Student: The target is a minimal CRISPR polymerase domain-containing protein from the Terrabacteria group: MKKMYAFFDGDNIGSTIEILLTEGQIEKASNLSKNIQIALTEIEGFLKSKKGIEIIILGGDDILISYSSLEKEEALLEDVKSRFLKRTGNTMSCGVSENLSEAIWNLHLAKLYGKNMIKGIK

The starting nanobody, numbered sequentially along its chain, is: QVQLQESGGGLVQAGGSLRLSCAVSGITLSKAKMYWYRQAPGKQRELVAIIMRGQSLWYADSAKGRFTISRDNTKNTVYLQMDNLKPEDTAVYYCNAAYDGQFYWGQGTQVTVSS

Structure prediction before any mutation:
């Protein structure tokens, strides 16, 4: 039974906030920060409703989870991305592997390959 | 230009301690995810510890209880305190930063633990 890791990271969060602040849209930047917190709270509830998922990191625009066996793995991971997008207007990239170091590398590859994707699902 | 510079490695007897430093320039440390990896001769590089932008921490099983990752944002430096060192900890230790969609690596610092 193999332990899997999925590491999510929000796309363009820092640059989106920087653009809003540069344009004087302070309230929109604050609302984005608030919406990120709401998204993570909702995603936490969603993940906790599923058996066999351990939440290792949940904060900022980062999510790291582990699981040993997961029905409809890809659909669940895409659902996390969708919930984040719905609340924030920003996508997430995700890396998956049975090895955490490799999951981090796959996340990096997702960013390089255009973002808004999951790398490491077979 | 982003640069990561490790220091603090060396030769130490088993049971001893070392503190590794990773001085970071060209990025704001508080906005980066920071990692320590190590690579022993003939082995694959392995992740040792993570410190996230929000101070969340993770340690590999081989490091738990003995190693402590921390950072000082005023010095733009990440640390790895390594206690109760074992010969199995002998490796080149690398710091790694994930910032703004990019990975940055230091050149590494050698840690050698004699029995």
């Amino acid at each position: 039974m193999k332990k899997m890791y999925a590491f999510f990271d929000g796309d363009n969060i820092g640059s989106t906030i920087e653009i809003l602040l540069t344009e004087g849209q302070i309230e929109k930047a604050s609302n984005l920060s608030k919406n990120i917190q709401i998204a993570l709270t909702e995603i936490e509830g969603f993940l906790k409703s599923k058996k066999g998922i351990e939440i290792i990191i949940l904060g900022g625009d980062d999510i790291l989870i582990s699981y040993s066996s997961l029905e409809k793995e890809e659909a669940l991971l895409e659902d996390v991305k969708s919930r984040f997008l719905k609340r924030t207007g920003n996508t997430m990239s995700c890396g998956v592997s049975e090895n955490l170091s490799e999951a981090i590398w796959n996340l990096h590859l997702a960013k390089l390959y255009g973002k808004n994707m999951i790398k490491g699902i077979k | 230009q982003v640069q990561l510079q490790e220091s603090g490695g060396g030769l130490v007897q088993a049971g001893g301690s070392l503190r590794l430093s990773c001085a970071v320039s060209g990025i704001t440390l508080s906005k980066a995810k920071m990692y320590w990896y190590r690579q022993a001769p003939g082995k694959q590089r392995e992740l040792v510890a993570i410190i996230m932008r929000g101070q969340s921490l993770w340690y590999a099983d081989s490091a738990k209880g003995r190693f402590t990752i921390s950072r000082d944002n005023t010095k733009n430096t990440v640390y790895l305190q390594m206690d109760n060192l074992k010969p199995e900890d002998t490796a080149v230790y690398y710091c790694n930063a994930a910032y703004d969609g990019q990975f940055y690596w230091g050149q590494g610092t050698q840690v050698t633990v004699s029995s």

Tutor: Every structure and outcome here is a computer prediction, with no experiment to confirm it.

Student: Binder Ser56 rests against target Ile57, and binder Phe103 against target Ile104, Trp105 and His108. What's the verdict on S56P+F103V?

Tutor: Unfavourable, with far weaker predicted binding. No reliable pose emerges. Proline may distort the CDR2 loop, but the two effects can't be separated.

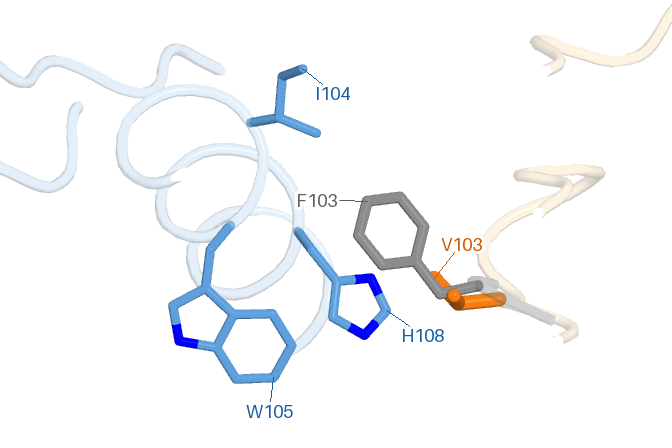
F103V beside target Ile104, Trp105 and His108, with the old side chain gray, the new one orange and target residues blue. Here and below, any dashes link polar atoms that lie close in one sampled model; the text counts only contacts that most of the models share.

Student: Is F103S alone, replacing that same ring, a help, a hindrance or neither?

Tutor: Neither, really: predicted binding is about the same. Serine only grazes target His108, so the ring's broad contact apparently adds little. The starting design remains the current lead.

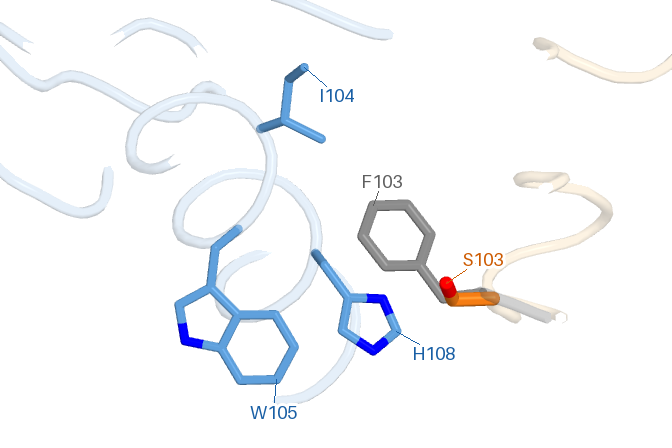
F103S with target Ile104, Trp105 and His108.

Student: Binder Gly101 and Gln102 both brush target His108, and the glycine also skims target Lys111. Would G101Y+Q102N be a stronger or a weaker candidate?

Tutor: Weaker, the prediction suggests. Tyrosine lies against target Lys111 and Lys115 and makes a backbone hydrogen bond to His108, which asparagine still brushes. These added contacts don't explain the loss.

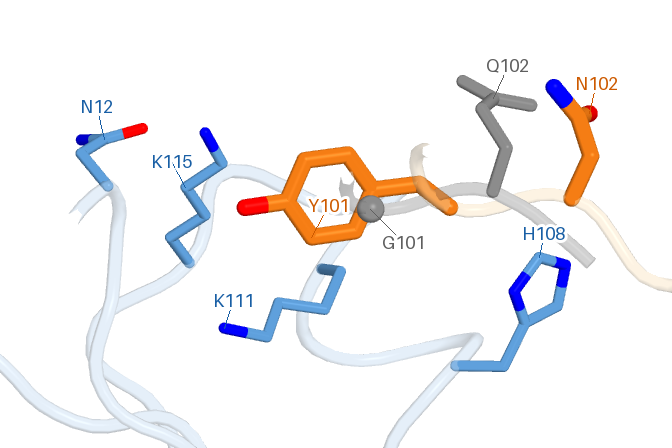
G101Y+Q102N with target Asn12, His108, Lys111 and Lys115.

Student: Binder Tyr35 sits on target Ile104, while binder Arg53 forms salt bridges with target Asp9, Asp61 and Asp62. How does Y35N+R53S fare?

Tutor: Unfavourably, with much weaker modelled binding and no dependable pose. Serine can't balance that acidic cluster's charge, and asparagine offers isoleucine little nonpolar surface. Either loss could be responsible.

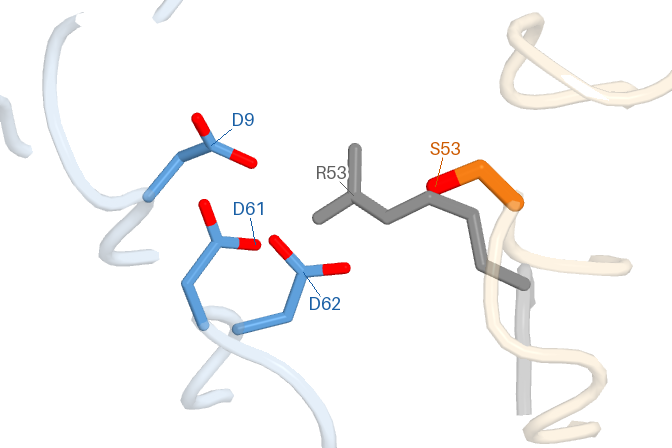
R53S with target Asp9, Asp61 and Asp62.

Student: In CDR3, Gln102 and Phe103 both meet the target helix carrying His108. Does Q102D+F103P help or hinder?

Tutor: It hinders predicted binding. Aspartate just reaches target Leu112, and proline keeps only His108. Since the ring seems dispensable, I suspect proline's backbone constraint or the new negative charge.

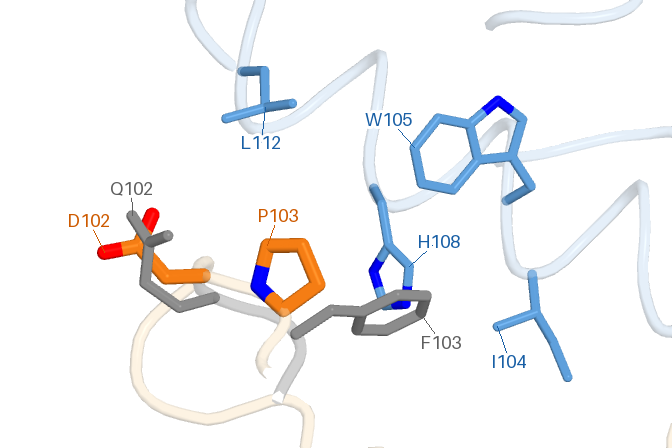
Q102D+F103P with target Ile104, Trp105, His108 and Leu112.

Student: Lys33 in CDR1 makes salt bridges with target Asp9 and Asp62. Would the K33L variant be stronger or weaker?

Tutor: Far weaker, by prediction, and it finds no convincing placement. This single replacement shows that the lysine matters, probably because its positive charge pairs with carboxylates that leucine can't satisfy.

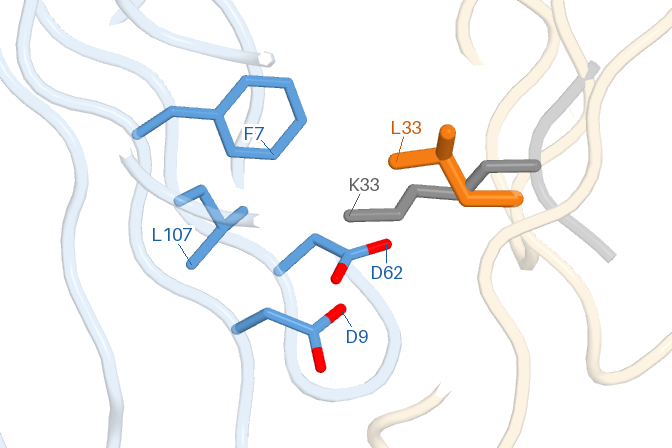
K33L with target Phe7, Asp9, Asp62 and Leu107.

Student: Ile50 in CDR2 lightly contacts target Leu100 and Ile104. What's the verdict on I50Y?

Tutor: Unfavourable: computed binding falls steeply. Without a trustworthy pose I can only infer why. Tyrosine's hydroxyl may end up in a nonpolar spot, short of room or of a hydrogen-bond partner.

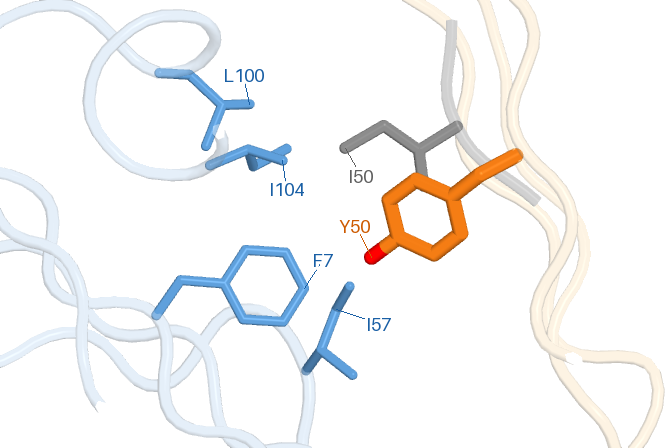
I50Y with target Phe7, Ile57, Leu100 and Ile104.

Student: Binder Met52 presses against target Phe7, Ile57 and Asp62. Is M52E+S56F+F103L a help or a hindrance, given that it also replaces the serine on target Ile57 and the ring on the helix?

Tutor: A large hindrance in the prediction, leaving no settled pose. Glutamate would bring negative charge beside an aspartate and two hydrophobic residues, and the new phenylalanine may crowd its site. Neither effect is isolated.

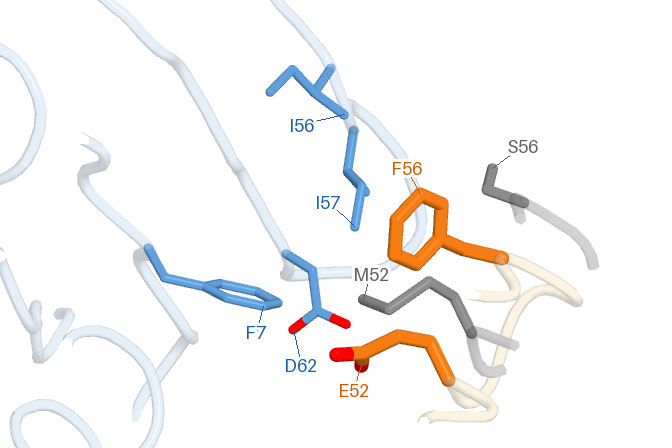
M52E+S56F with target Phe7, Ile56, Ile57 and Asp62.

Student: Is F103L by itself stronger or weaker, with the ring gone from target Ile104, Trp105 and His108?

Tutor: Neither; its predicted binding seems equivalent. Leucine still leans on Trp105 and His108. As with serine, this position appears not to need an aromatic side chain. The current lead is still the starting design.

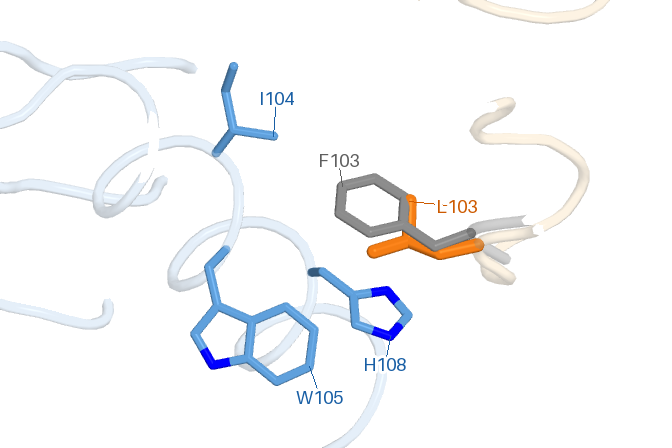
F103L with target Ile104, Trp105 and His108.

Student: What about Y35I+R53Y, replacing the tyrosine on target Ile104 and the arginine at the three target aspartates?

Tutor: Very unfavourable for predicted binding, with no clear placement. Isoleucine stays hydrophobic and tyrosine can donate a hydrogen bond, but the positive charge is gone. That is a plausible cause, though losing the ring at binder position 35 may also matter.

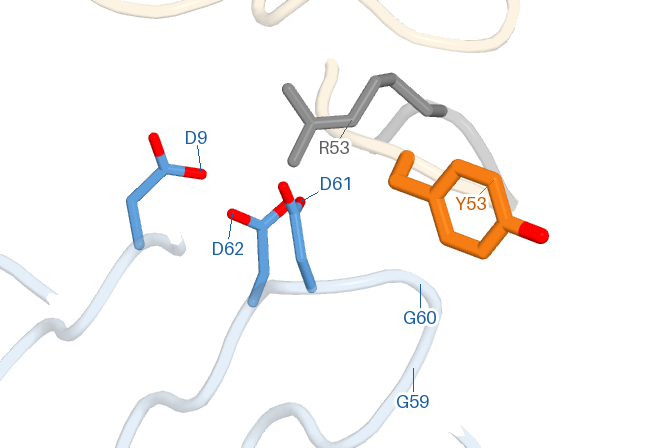
R53Y with target Asp9, Gly59, Gly60, Asp61 and Asp62.

Student: Binder Gly54 has no steady contact, Gly101 skims target His108 and Lys111, and Phe103 lies along that same helix. Does G54S+G101A+F103T help, hinder or neither?

Tutor: It helps predicted binding greatly, and this variant becomes the current lead. Binder Ser54 grazes target Gly59 and Gly60, alanine settles against target Lys111, and threonine against target His108. The binder's unchanged Asp100 also gains a salt bridge with target Lys115. Replacing two flexible glycines may steady the loops, but no single replacement can take the credit.

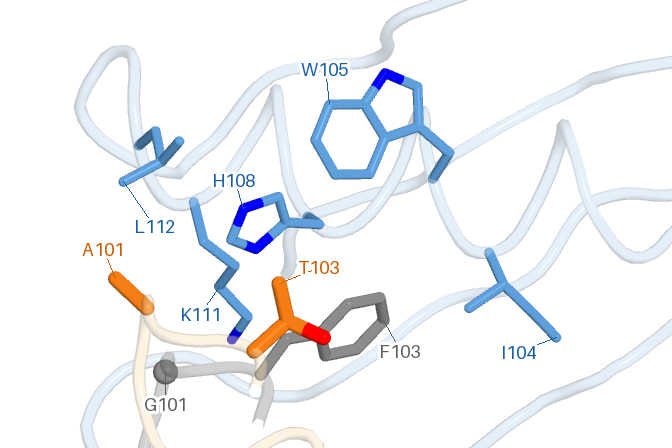
G101A+F103T with target Ile104, Trp105, His108, Lys111 and Leu112.

Student: In this new lead, Ser56 still rests on target Ile57. Would S56T make a stronger or a weaker candidate?

Tutor: Weaker, as modelled. Threonine touches the same isoleucine, so the contacts offer no explanation. Perhaps its extra methyl group fits poorly so close to the backbone.

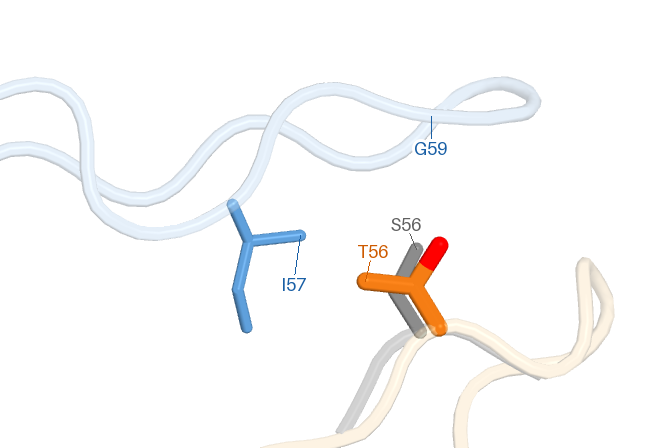
S56T with target Ile57 and Gly59.

Student: Binder Arg53 pairs with the target's aspartates, and binder Asp100 with target Lys115. What's your verdict on R53H+D100M?

Tutor: Unfavourable, with far weaker binding expected and no reliable pose. Histidine is shorter than arginine and mostly neutral, and methionine is uncharged, so salt bridges are probably lost at both sites.

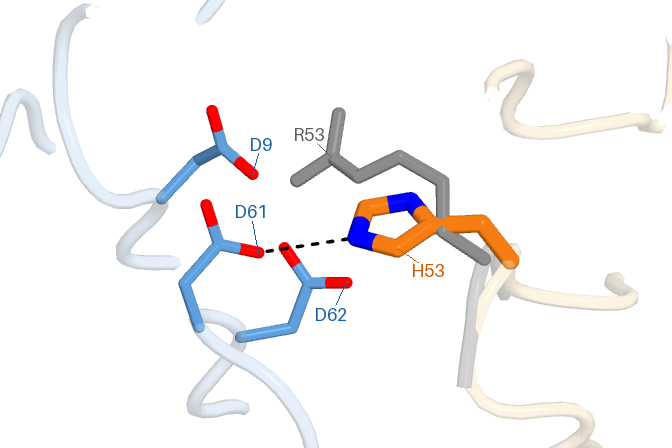
R53H with target Asp9, Asp61 and Asp62.

Student: Binder Tyr35 covers target Ile104, Ser54 brushes the target's Gly59 and Gly60, and Gln102 brushes its His108. Is Y35L+S54I+Q102W a help or a hindrance?

Tutor: A major hindrance to computed binding. Isoleucine sits more closely on the two glycines, but leucine hardly reaches Ile104, and tryptophan only skims target His108 and Leu112. Losing the tyrosine's packing may be costly, though the two bulkier residues could contribute.

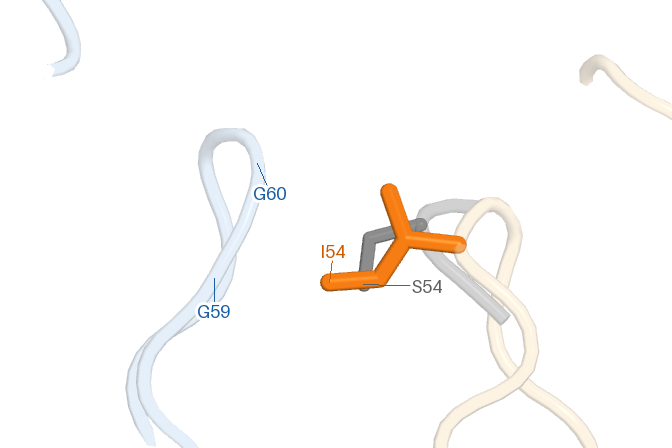
S54I with target Gly59 and Gly60.

Student: Binder Leu57 lightly touches target Ile57, next to binder Ser56. Is Y35D+S56D+L57M, which also takes the tyrosine off target Ile104, stronger or weaker?

Tutor: Much weaker, it seems from the prediction, which can't place it with confidence. Both aspartates would face isoleucines, and burying charge against nonpolar surface is usually costly. Methionine's share is unknown.

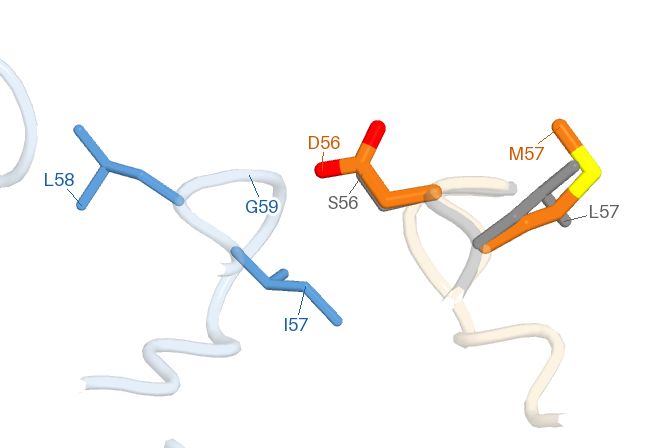
S56D+L57M laid onto the earlier design's pose, with target Ile57, Leu58 and Gly59.

Student: Binder Leu57 grazes target Ile57, binder Trp58 lies on target Leu100, and binder Thr103 on target His108. How does L57K+W58N+T103I come out?

Tutor: Unfavourably: predicted binding drops sharply, and the pose is uncertain. Trading tryptophan's broad ring for a small polar amide probably uncovers the target leucine, but the other replacements may matter too.

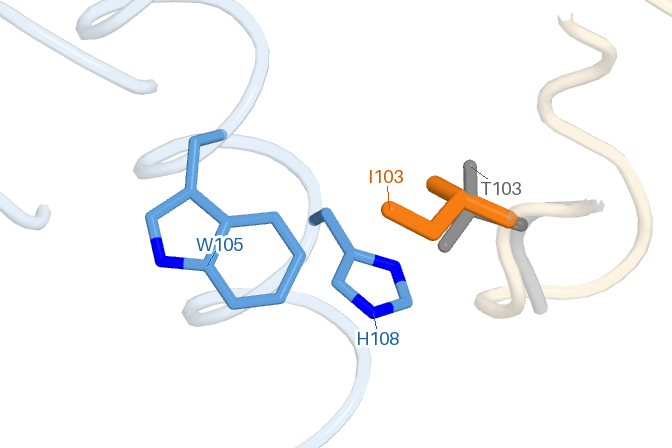
T103I laid onto the earlier design's pose, with target Trp105 and His108.

Student: Binder Leu29 makes no lasting contact, while Ile50 only just reaches target Phe7, Leu100 and Ile104. Is L29V+I50F a help, a hindrance or neither?

Tutor: A help to predicted binding, so both replacements join the current lead. Valine has no steady contact either. Phenylalanine nestles against target Phe7 and Ile57, while binder Met52 loses its contact with that isoleucine. The ring plausibly fills the hydrophobic patch better, though its effect isn't isolated. The contrast with I50Y points to tyrosine's hydroxyl, but those variants also differ elsewhere.

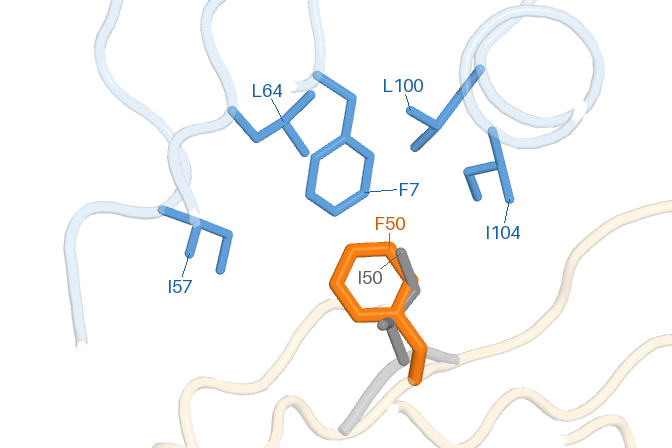
I50F with target Phe7, Ile57, Leu64, Leu100 and Ile104.

Student: That leaves binder Met52 on target Phe7 and Asp62. Would M52L be stronger or weaker?

Tutor: Stronger, by prediction, and it is carried forward. Leucine keeps both contacts and regains target Ile57, and binder Lys33 now also lies snugly against target Asp9. A branched, less flexible side chain may fit better beside the binder's Phe50.

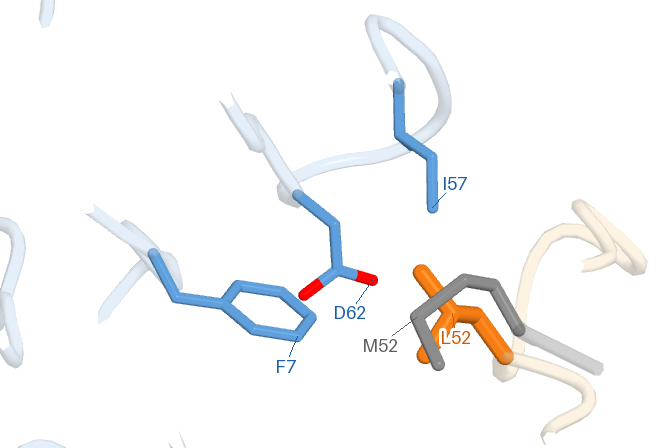
M52L with target Phe7, Ile57 and Asp62.

Student: Which design is best overall?

Tutor: The one carrying L29V+I50F+M52L+G54S+G101A+F103T. It is predicted to bind far better than the start, with a confidently modelled interface: QVQLQESGGGLVQAGGSLRLSCAVSGITVSKAKMYWYRQAPGKQRELVAFILRSQSLWYADSAKGRFTISRDNTKNTVYLQMDNLKPEDTAVYYCNAAYDAQTYWGQGTQVTVSS

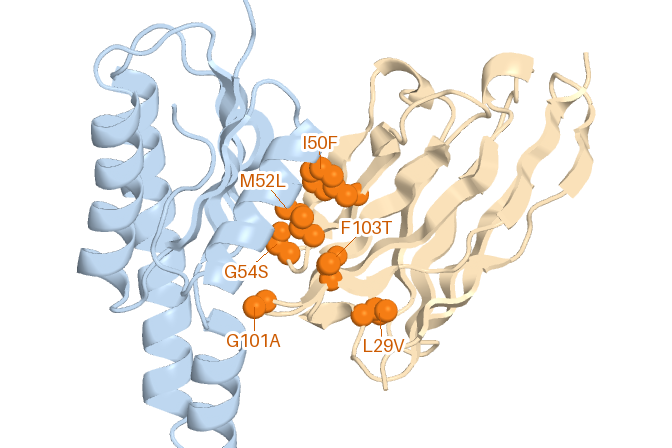
The whole final complex, with the target pale blue, the binder pale orange and side chains that differ from the start as orange spheres.

Student: So what does this target want from a binder?

Tutor: The predictions favour matched charges around a hydrophobic centre. Binder Lys33 and Arg53 supply positive charge to the cluster of target Asp9, Asp61 and Asp62, and binder Asp100 pairs with target Lys115. Of these three, only the lysine is tested alone.

On target Phe7 and Ile57, they favour the binder's nonpolar Phe50 and Leu52. Binder Tyr35, Leu47 and Trp58 cover target Ile104 and Leu100 and seem worth keeping, though none is replaced alone. Small side chains appear to suit binder positions 54, 56 and 101, while position 103 is more tolerant and ends as threonine.

The predictions argue against removing the salt bridges, putting acidic residues on the hydrophobic surface, placing tyrosine at binder position 50, or enlarging binder Ser56, even to threonine.